# Editing a helical minibinder against RibT

RibT, a protein from Lactobacillaceae, presented a chemically mixed site, with aliphatic and aromatic side chains scattered among acids, bases and polar loops. A binder had to cover nonpolar surface without burying charged groups that lacked partners. All structures and binding outcomes here came from computed models of the interface, not from measurement.

Target sequence: MLVKYKNDYEKIAMGLLSFVPDLKPLDHLQTEMALYQNDPEYLLYLWRPADSRDFAGVVGVQVSQDIILVRHISLMPSERGTHQTFMVFDELAKLYPHQKLMGTFETTPLLVKWEKQRGEEPTPPEDDPR

Starting binder, 67 residues: RRRRRRRRFMREYFEEILRAKQRLRAANDDGEGRREIRKVFYYMLKRLVRFFKDDEDVDVFLAALLA

Predicted starting complex, target first:
């Protein structure tokens, strides 16, 4: 279940986002949080597993008319896995049924795998040994 | 307007592609790390072209990127 960010969730949201390597420096993290706090095109969602009362993940997006850019996604170590990541993307797709998900350099590999398991598009080889 | 939001989104995505190019240029390892970076960069370019086919701003960006 995706829950839209509210300032009440700032501490947990920052904690989850700090797992993203590019956001580990505090100044980078603060700049990222400011986007979600001050700009209506940038939205942050907290993810709560169906069997938990606690947030176990976070996903930050930039919304446009046709496209959703997945800027960052982070899950608690206990919830990390391909399956949990795909559940988050499934919920994003339900929230934005008329937009296409696109990724950054960091999130694109996850989205490629997600699209492949859905059978929507062929993906380029991602594990080609040579 | 829709054009303004589209251009803002495209600018953000162009910056992400430039970041991928910078990582590829900085990679000195011929191994799996550099190959993975190249796969992501290529995939991002393919999606840009597919979703924004015939877009003048995309054509300008691609020309600058490849120069």
């Amino acid at each position: 279940m995706l829950v839209k960010y509210k300032n009440d969730y700032e501490k947990i949201a920052m904690g989850l986002l700090s797992f993203v390597p590019d956001l580990k420096p505090l100044d980078h993290l603060q700049t990222e949080m400011a986007l979600y706090q001050n700009d209506p095109e940038y939205l942050l969602y907290l993810w709560r597993p169906a069997d938990s009362r606690d947030f176990a993940g976070v996903v930050g997006v930039q919304v446009s008319q046709d496209i959703i850019l997945v800027r960052h996604i982070s899950l608690m170590p206990s919830e990390r896995g391909t399956h949990q990541t795909f559940m988050v993307f499934d919920e994003l797709a339900k929230l934005y049924p008329h937009q296409k998900l696109m990724g950054t350099f960091e999130t694109t590999p996850l989205l490629v795998k997600w699209e492949k398991q859905r059978g929507e598009e062929p993906t380029p080889p991602e594990d080609d040994p040579r | 307007r829709r054009r303004r939001r589209r251009r803002r989104f495209m600018r953000e995505y162009f910056e992400e592609i430039l970041r991928a190019k910078q990582r590829l240029r900085a990679a000195n390892d011929d191994g799996e790390g550099r190959r993975e970076i190249r796969k992501v960069f290529y995939y991002m370019l393919k999606r840009l072209v597919r979703f924004f086919k015939d877009d003048e701003d995309v054509d300008v960006f691609l020309a600058a990127l490849l120069a």

Each mutant was built on the best design so far, called the baseline, and compared with it.

## R2D, F9I and E16S

These edits all fell in the binder's first helix. The starting design could not be placed reliably on RibT, so the old residues had no assignable contacts. In summary, the prediction was a large improvement, and this mutant became the baseline.

D2 lay against target S64 and Q65, hydrogen-bonding to the Q65 backbone. I9 settled among target Q62, V63, I67 and L69, while S16 met target T104 and hydrogen-bonded to the F105 backbone. A nonpolar anchor flanked by polar ones plausibly fixed the helix in place, though no single edit could be credited.

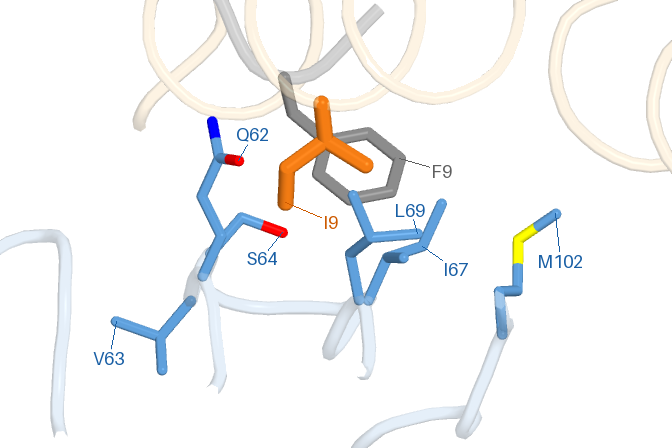
F9I beside target Q62, V63, I67 and L69, with the old side chain gray, the new one orange and target residues blue. These views use one predicted model apiece and draw its polar contacts as dashes; some don't hold up in repeat predictions, and the text doesn't count them.

## R1A, A20D and R47L

Binder R1 grazed target Q65, and A20 rested on target F105. R47, in the second helix, hydrogen-bonded to the target's L101 backbone and lay against M102, near the like charge of K100. Once these edits were introduced, the binder was predicted to be far weaker.

It no longer had a dependable placement. Putting aspartate against an aromatic ring may have been costly, but the edits were not separated.

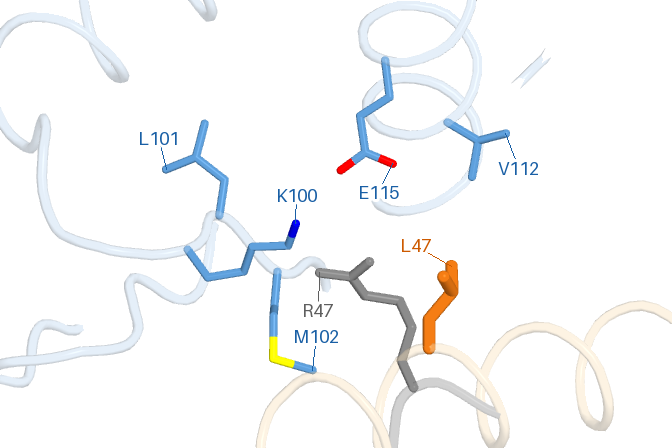
R47L, laid onto the earlier design's pose, near target K100, L101 and M102.

## R23K

Binder R23, in the first helix, formed a salt bridge with target D22. Seemingly, the mutant's predicted affinity was about the same as the baseline's, and the edit was not kept.

K23 paired with target E106 instead. Trading one acidic partner for another probably left the balance unchanged.

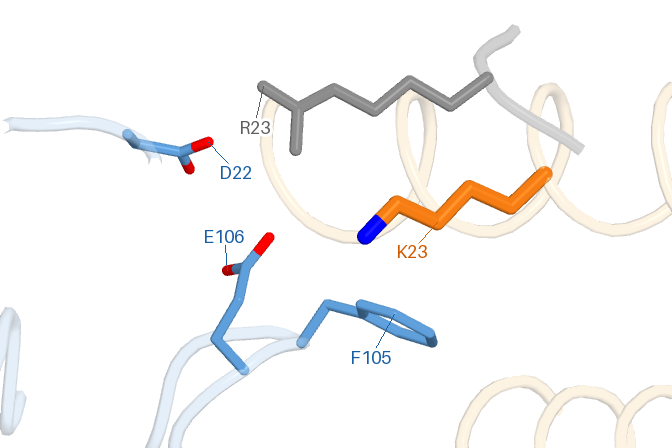
R23K with target D22, F105 and E106.

## R8A

Binder R8, in the first helix, lay along target E41 and formed a salt bridge with it. The mutant's predicted status was affinity retained, and the baseline stood.

A8 only brushed target E41 and Q62, but binder R5 took up a salt bridge with E41. The neighboring arginine apparently covered the loss.

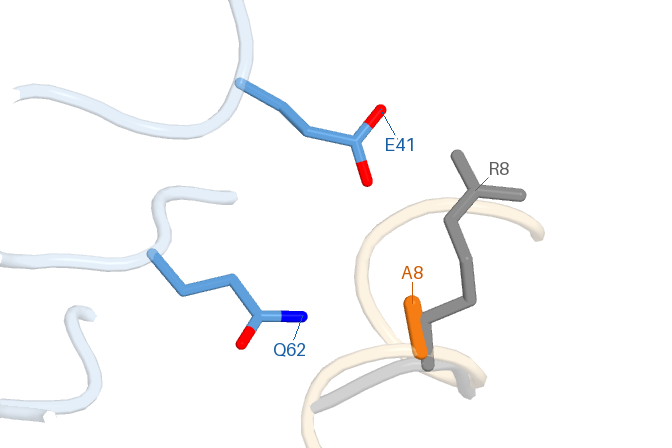
R8A with target E41 and Q62.

## I9T

Binder I9 sat among target Q62, V63, I67 and L69. Bearing threonine there, the binder was predicted to bind less strongly, and the edit was dropped.

T9 made only glancing contact, and binder D2 and R5 slipped off target S64. Gains elsewhere, including a salt bridge from binder R47 to target E115, did not compensate. Threonine is branched like isoleucine, but probably too small and polar for this largely aliphatic patch.

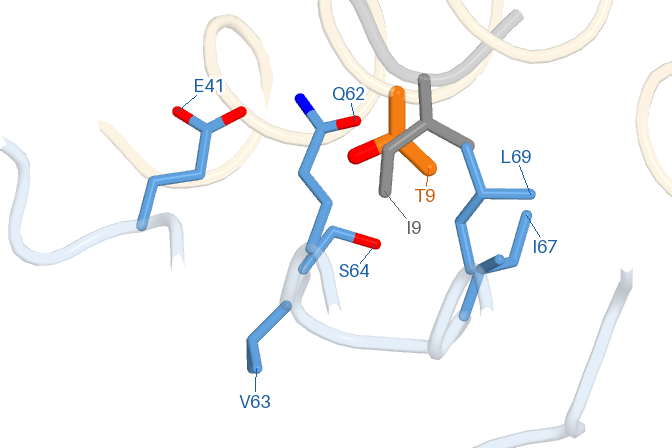
I9T with target Q62, S64, I67 and L69.

## I9M, A20V and M44F

Binder I9 occupied that same patch, A20 touched target F105, and M44 in the second helix lay across target T104, F105 and T108. The modelled result was a large setback, so none of the edits was kept.

The complex lost any well-defined arrangement. All the replacements were nonpolar, which suggested a problem of shape or crowding, though its location remained unknown.

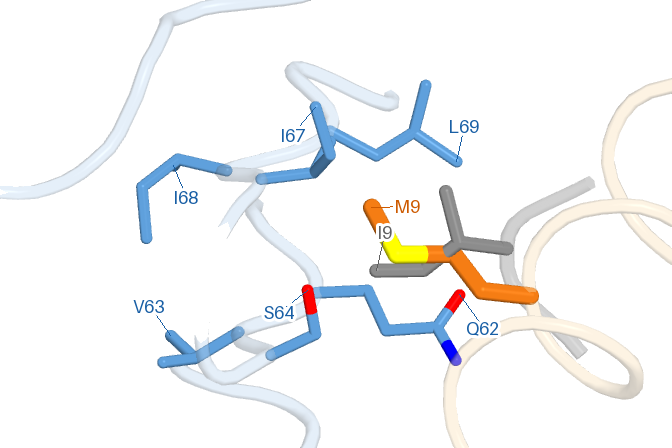
I9M with target Q62, V63, I67 and L69.

## L48F

Binder L48, in the second helix, had no lasting contact with the target. With phenylalanine introduced, the design became a tighter binder in the prediction and took over as the baseline.

F48 made no consistent target contact either. Elsewhere, binder R23 gained contact with target F105, while binder I9 lost target L69. These shifts did not explain the gain; the ring may have altered how the binder's helices fitted together.

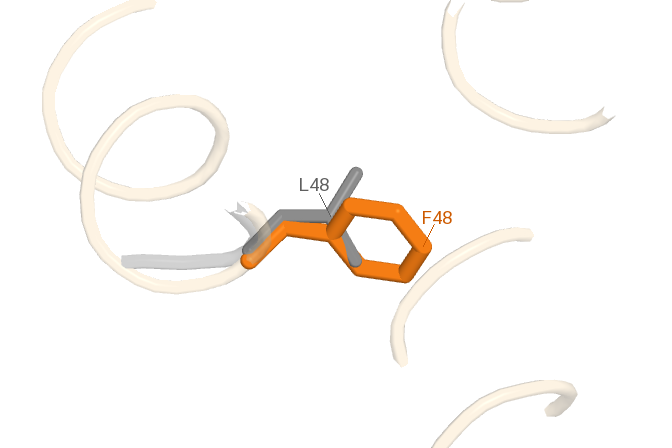
L48F, with no target residue close enough to be drawn.

## M44T

Binder M44 spanned target T104, F105 and T108. This mutant's computed affinity appeared far lower than the baseline's, and methionine stayed.

T44 reached only target T108, and binder Y43 lost its hydrogen bond to target E115. A long, flexible side chain likely filled space that threonine could not. Threonine's branching also tends to suit helices poorly.

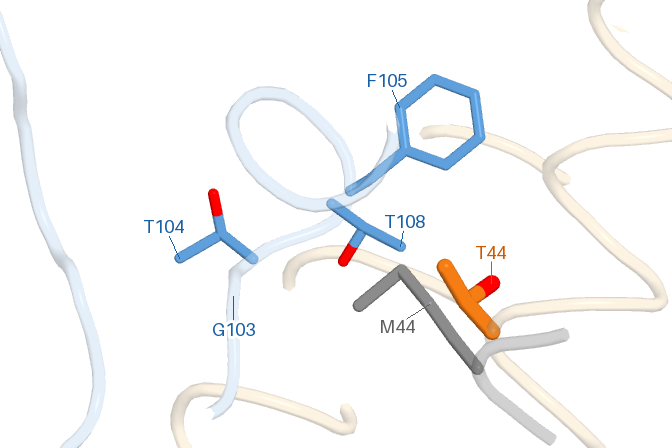
M44T with target T104, F105 and T108.

## I37V

Binder I37, in the second helix, touched target F105. Predicted affinity held at about the baseline level, and the edit was not carried forward.

V37 still reached the target's ring, so isoleucine's extra carbon seemed to contribute little.

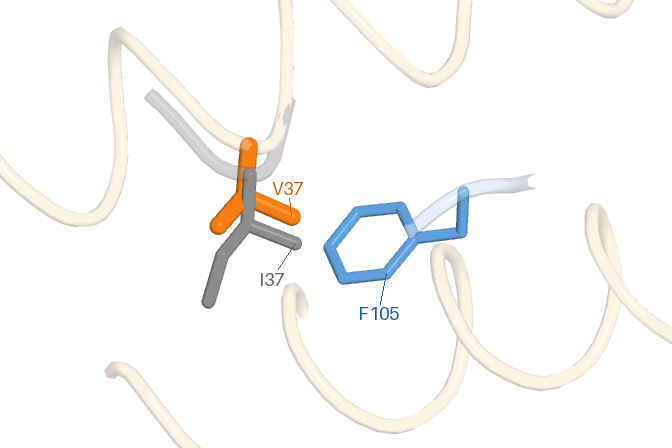
I37V with target F105.

## V40R

Binder V40, in the second helix, rested against target F105 and T108. Carrying arginine, the binder was expected to hold the target less strongly, so valine stayed.

R40 hydrogen-bonded to the target's F105 backbone and touched F105 and P109, but gave up T108. The new bond probably did not repay the cost of confining a long, charged side chain without an acidic partner.

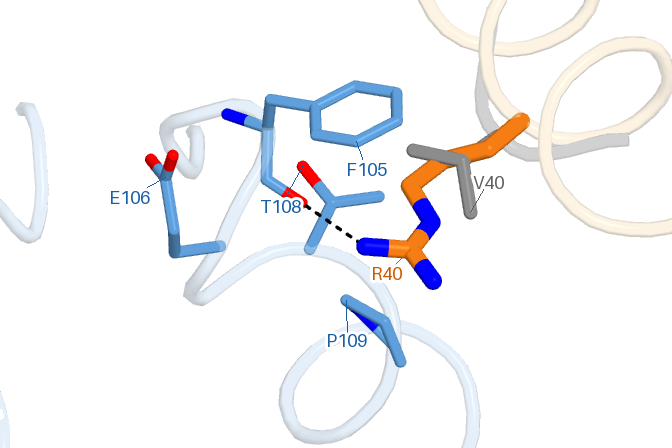
V40R with target F105, T108 and P109.

## S16Y

Binder S16 touched target T104 and hydrogen-bonded to the F105 backbone. The edit amounted to a predicted setback and was discarded.

Y16 kept the T104 contact but not the hydrogen bond, and binder Y13 came away from target G103. Tyrosine's hydroxyl presumably sat too far from the helix to stand in for serine's.

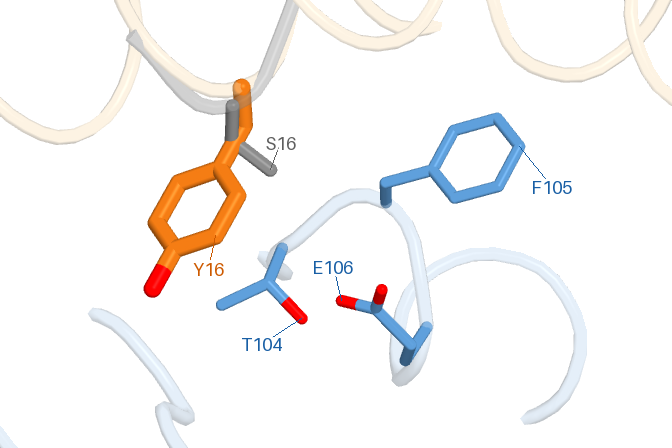
S16Y with target T104 and F105.

## D2E, R5L and R47D

Binder D2 touched target S64 and hydrogen-bonded to the Q65 backbone, close to the like charge of D66. R5 lay against target E41 and S64, and R47 engaged the target's L101 backbone and M102. With these edits in place, the binder was modelled as far weaker, and the baseline stood.

E2 touched target Q65 without the hydrogen bond, L5 kept only target E41, and D47 formed a salt bridge with target K100. Lost backbone bonds may have outweighed that new pairing, but the cost could not be assigned to one edit.

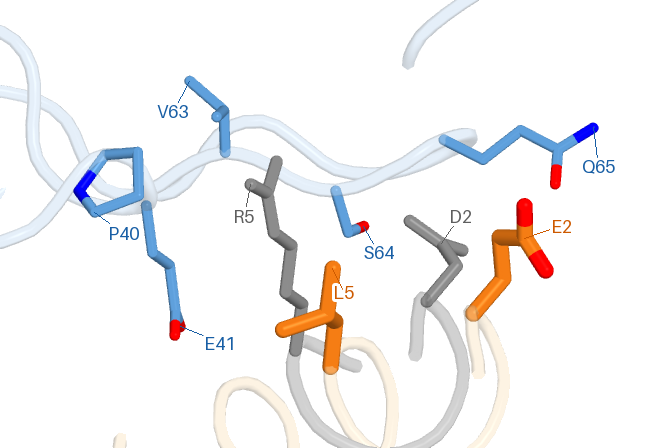
D2E and R5L with target E41, S64 and Q65.

## E12L, A20Y and Y43V

Binder E12 lay on target L69 and formed a salt bridge with R71, while A20 touched target F105. Binder Y43 covered target T108 and V112 and hydrogen-bonded to E115. The mutant's predicted affinity came out lower than the baseline's, and it was set aside.

L12 touched target L69 and T104, and V43 met only target P122. Y20 lay against target F105 and P109, hydrogen-bonding to the F105 backbone. Leaving target R71 and E115 without their former partners was a plausible cost.

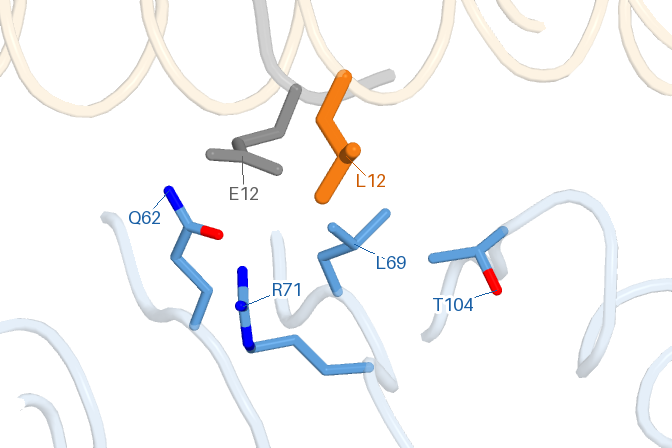
E12L with target L69, R71 and T104.

## S16A

This edit removed the hydroxyl from binder S16, which sat on target T104 and bonded to the F105 backbone. Affinity was diminished in the prediction, so serine stayed.

A16 scarcely reached either residue, and binder Y13 again lost target G103. Since both a smaller and a larger replacement fared worse, the position appeared to need a hydroxyl on a short side chain.

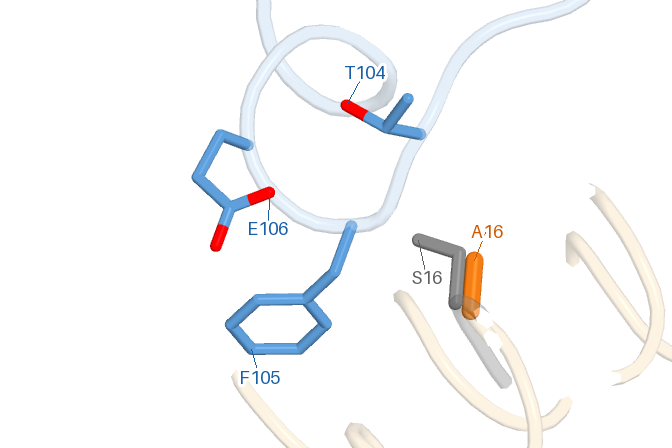
S16A with target T104 and F105.

## A20Y

Binder A20 offered target F105 only a methyl group. Bearing tyrosine as its sole edit, the binder was predicted to bind more strongly and became the baseline.

Y20 lay against target F105 and hydrogen-bonded to its backbone, probably suiting the site by combining a ring with a polar tip. Binder S16 gained contact with F105 as I37 and V40 lost it, and binder R19 paired with target D22. The earlier loss with Y20 present therefore pointed to E12L, Y43V or both.

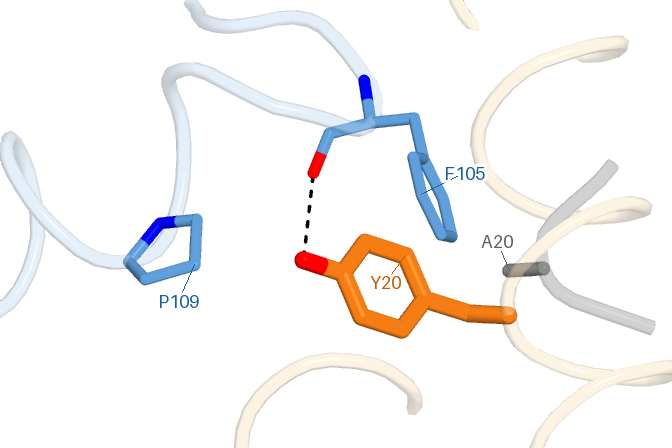
A20Y with target F105 and P109.

## R6L

Binder R6, in the first helix, formed a salt bridge with target D66. Overall, the computed outcome was a setback, and arginine stayed.

L6 touched target I67 instead. That nonpolar contact was apparently worth less than pairing with the acidic loop.

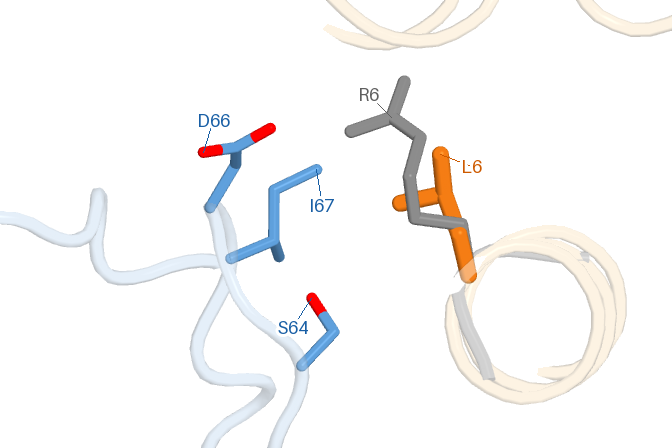
R6L with target D66 and I67.

## R47N

Binder R47 hydrogen-bonded to the target's L101 backbone, lay on M102 and formed a salt bridge with E115. After the edit, the binder was predicted to be neither tighter nor weaker, and the baseline stood.

N47 merely skimmed target K100 and M102, while binder R8 gained a salt bridge with target D39. Either that compensated, or R47 mattered less than its contacts suggested.

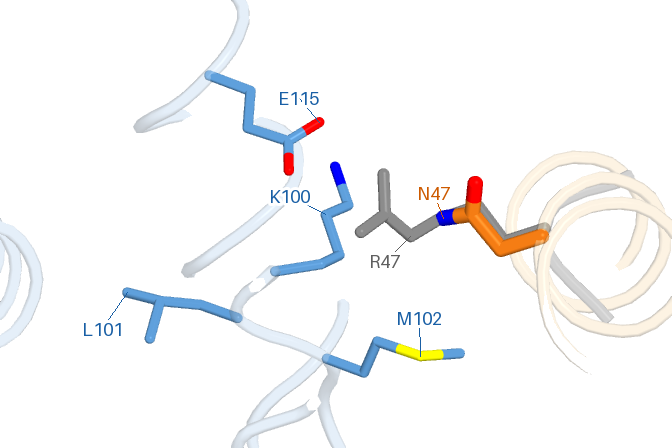
R47N with target K100, L101, M102 and E115.

## K46R

Binder K46, in the second helix, had no persistent target contact. The mutant's predicted affinity seemed much the same as the baseline's, and the edit was not kept.

R46 also found no regular partner, as might be expected of a charge-preserving edit outside the main interface.

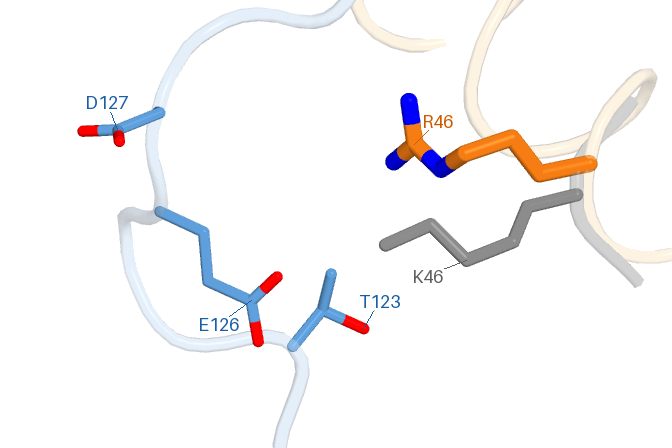
K46R with target T123, E126 and D127.

## What RibT wanted from a binder

The best design carried R2D, F9I, E16S, L48F and A20Y. It had a confidently modelled interface and was predicted to bind far better than the start.

Final binder: RDRRRRRRIMREYFESILRYKQRLRAANDDGEGRREIRKVFYYMLKRFVRFFKDDEDVDVFLAALLA

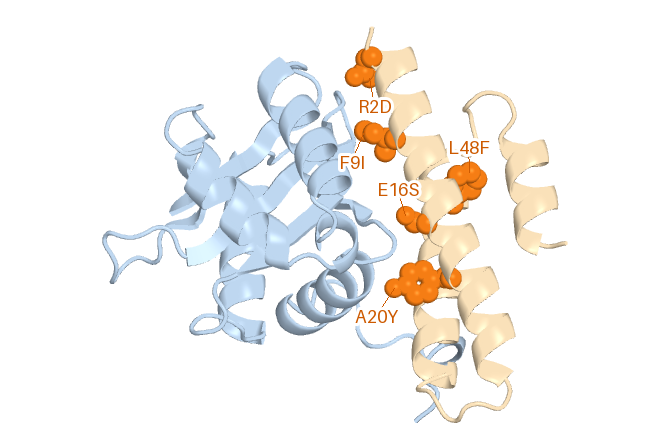
The final complex, with the target pale blue, the binder pale orange and side chains that differ from the start as orange spheres.

The predictions favored isoleucine at binder position 9, against target V63, I67 and L69. Around target T104, F105 and T108, they favored serine at 16, tyrosine at 20, compact nonpolar valine at 40 and long nonpolar methionine at 44. Phenylalanine at 48 helped, apparently indirectly.

Among polar contacts, the predictions favored arginine at binder position 6, opposite target D66. Group edits gave weaker support for keeping binder D2 at the target's Q65 backbone, E12 at target R71 and Y43 at target E115. Binder positions 8, 23, 37, 46 and 47 tolerated the single edits tried.

The changes to avoid, by these predictions, were threonine at 9 or 44, an unpaired charge at 40, loss of the short hydroxyl side chain at 16, and leucine in place of the salt-bridging arginine at 6.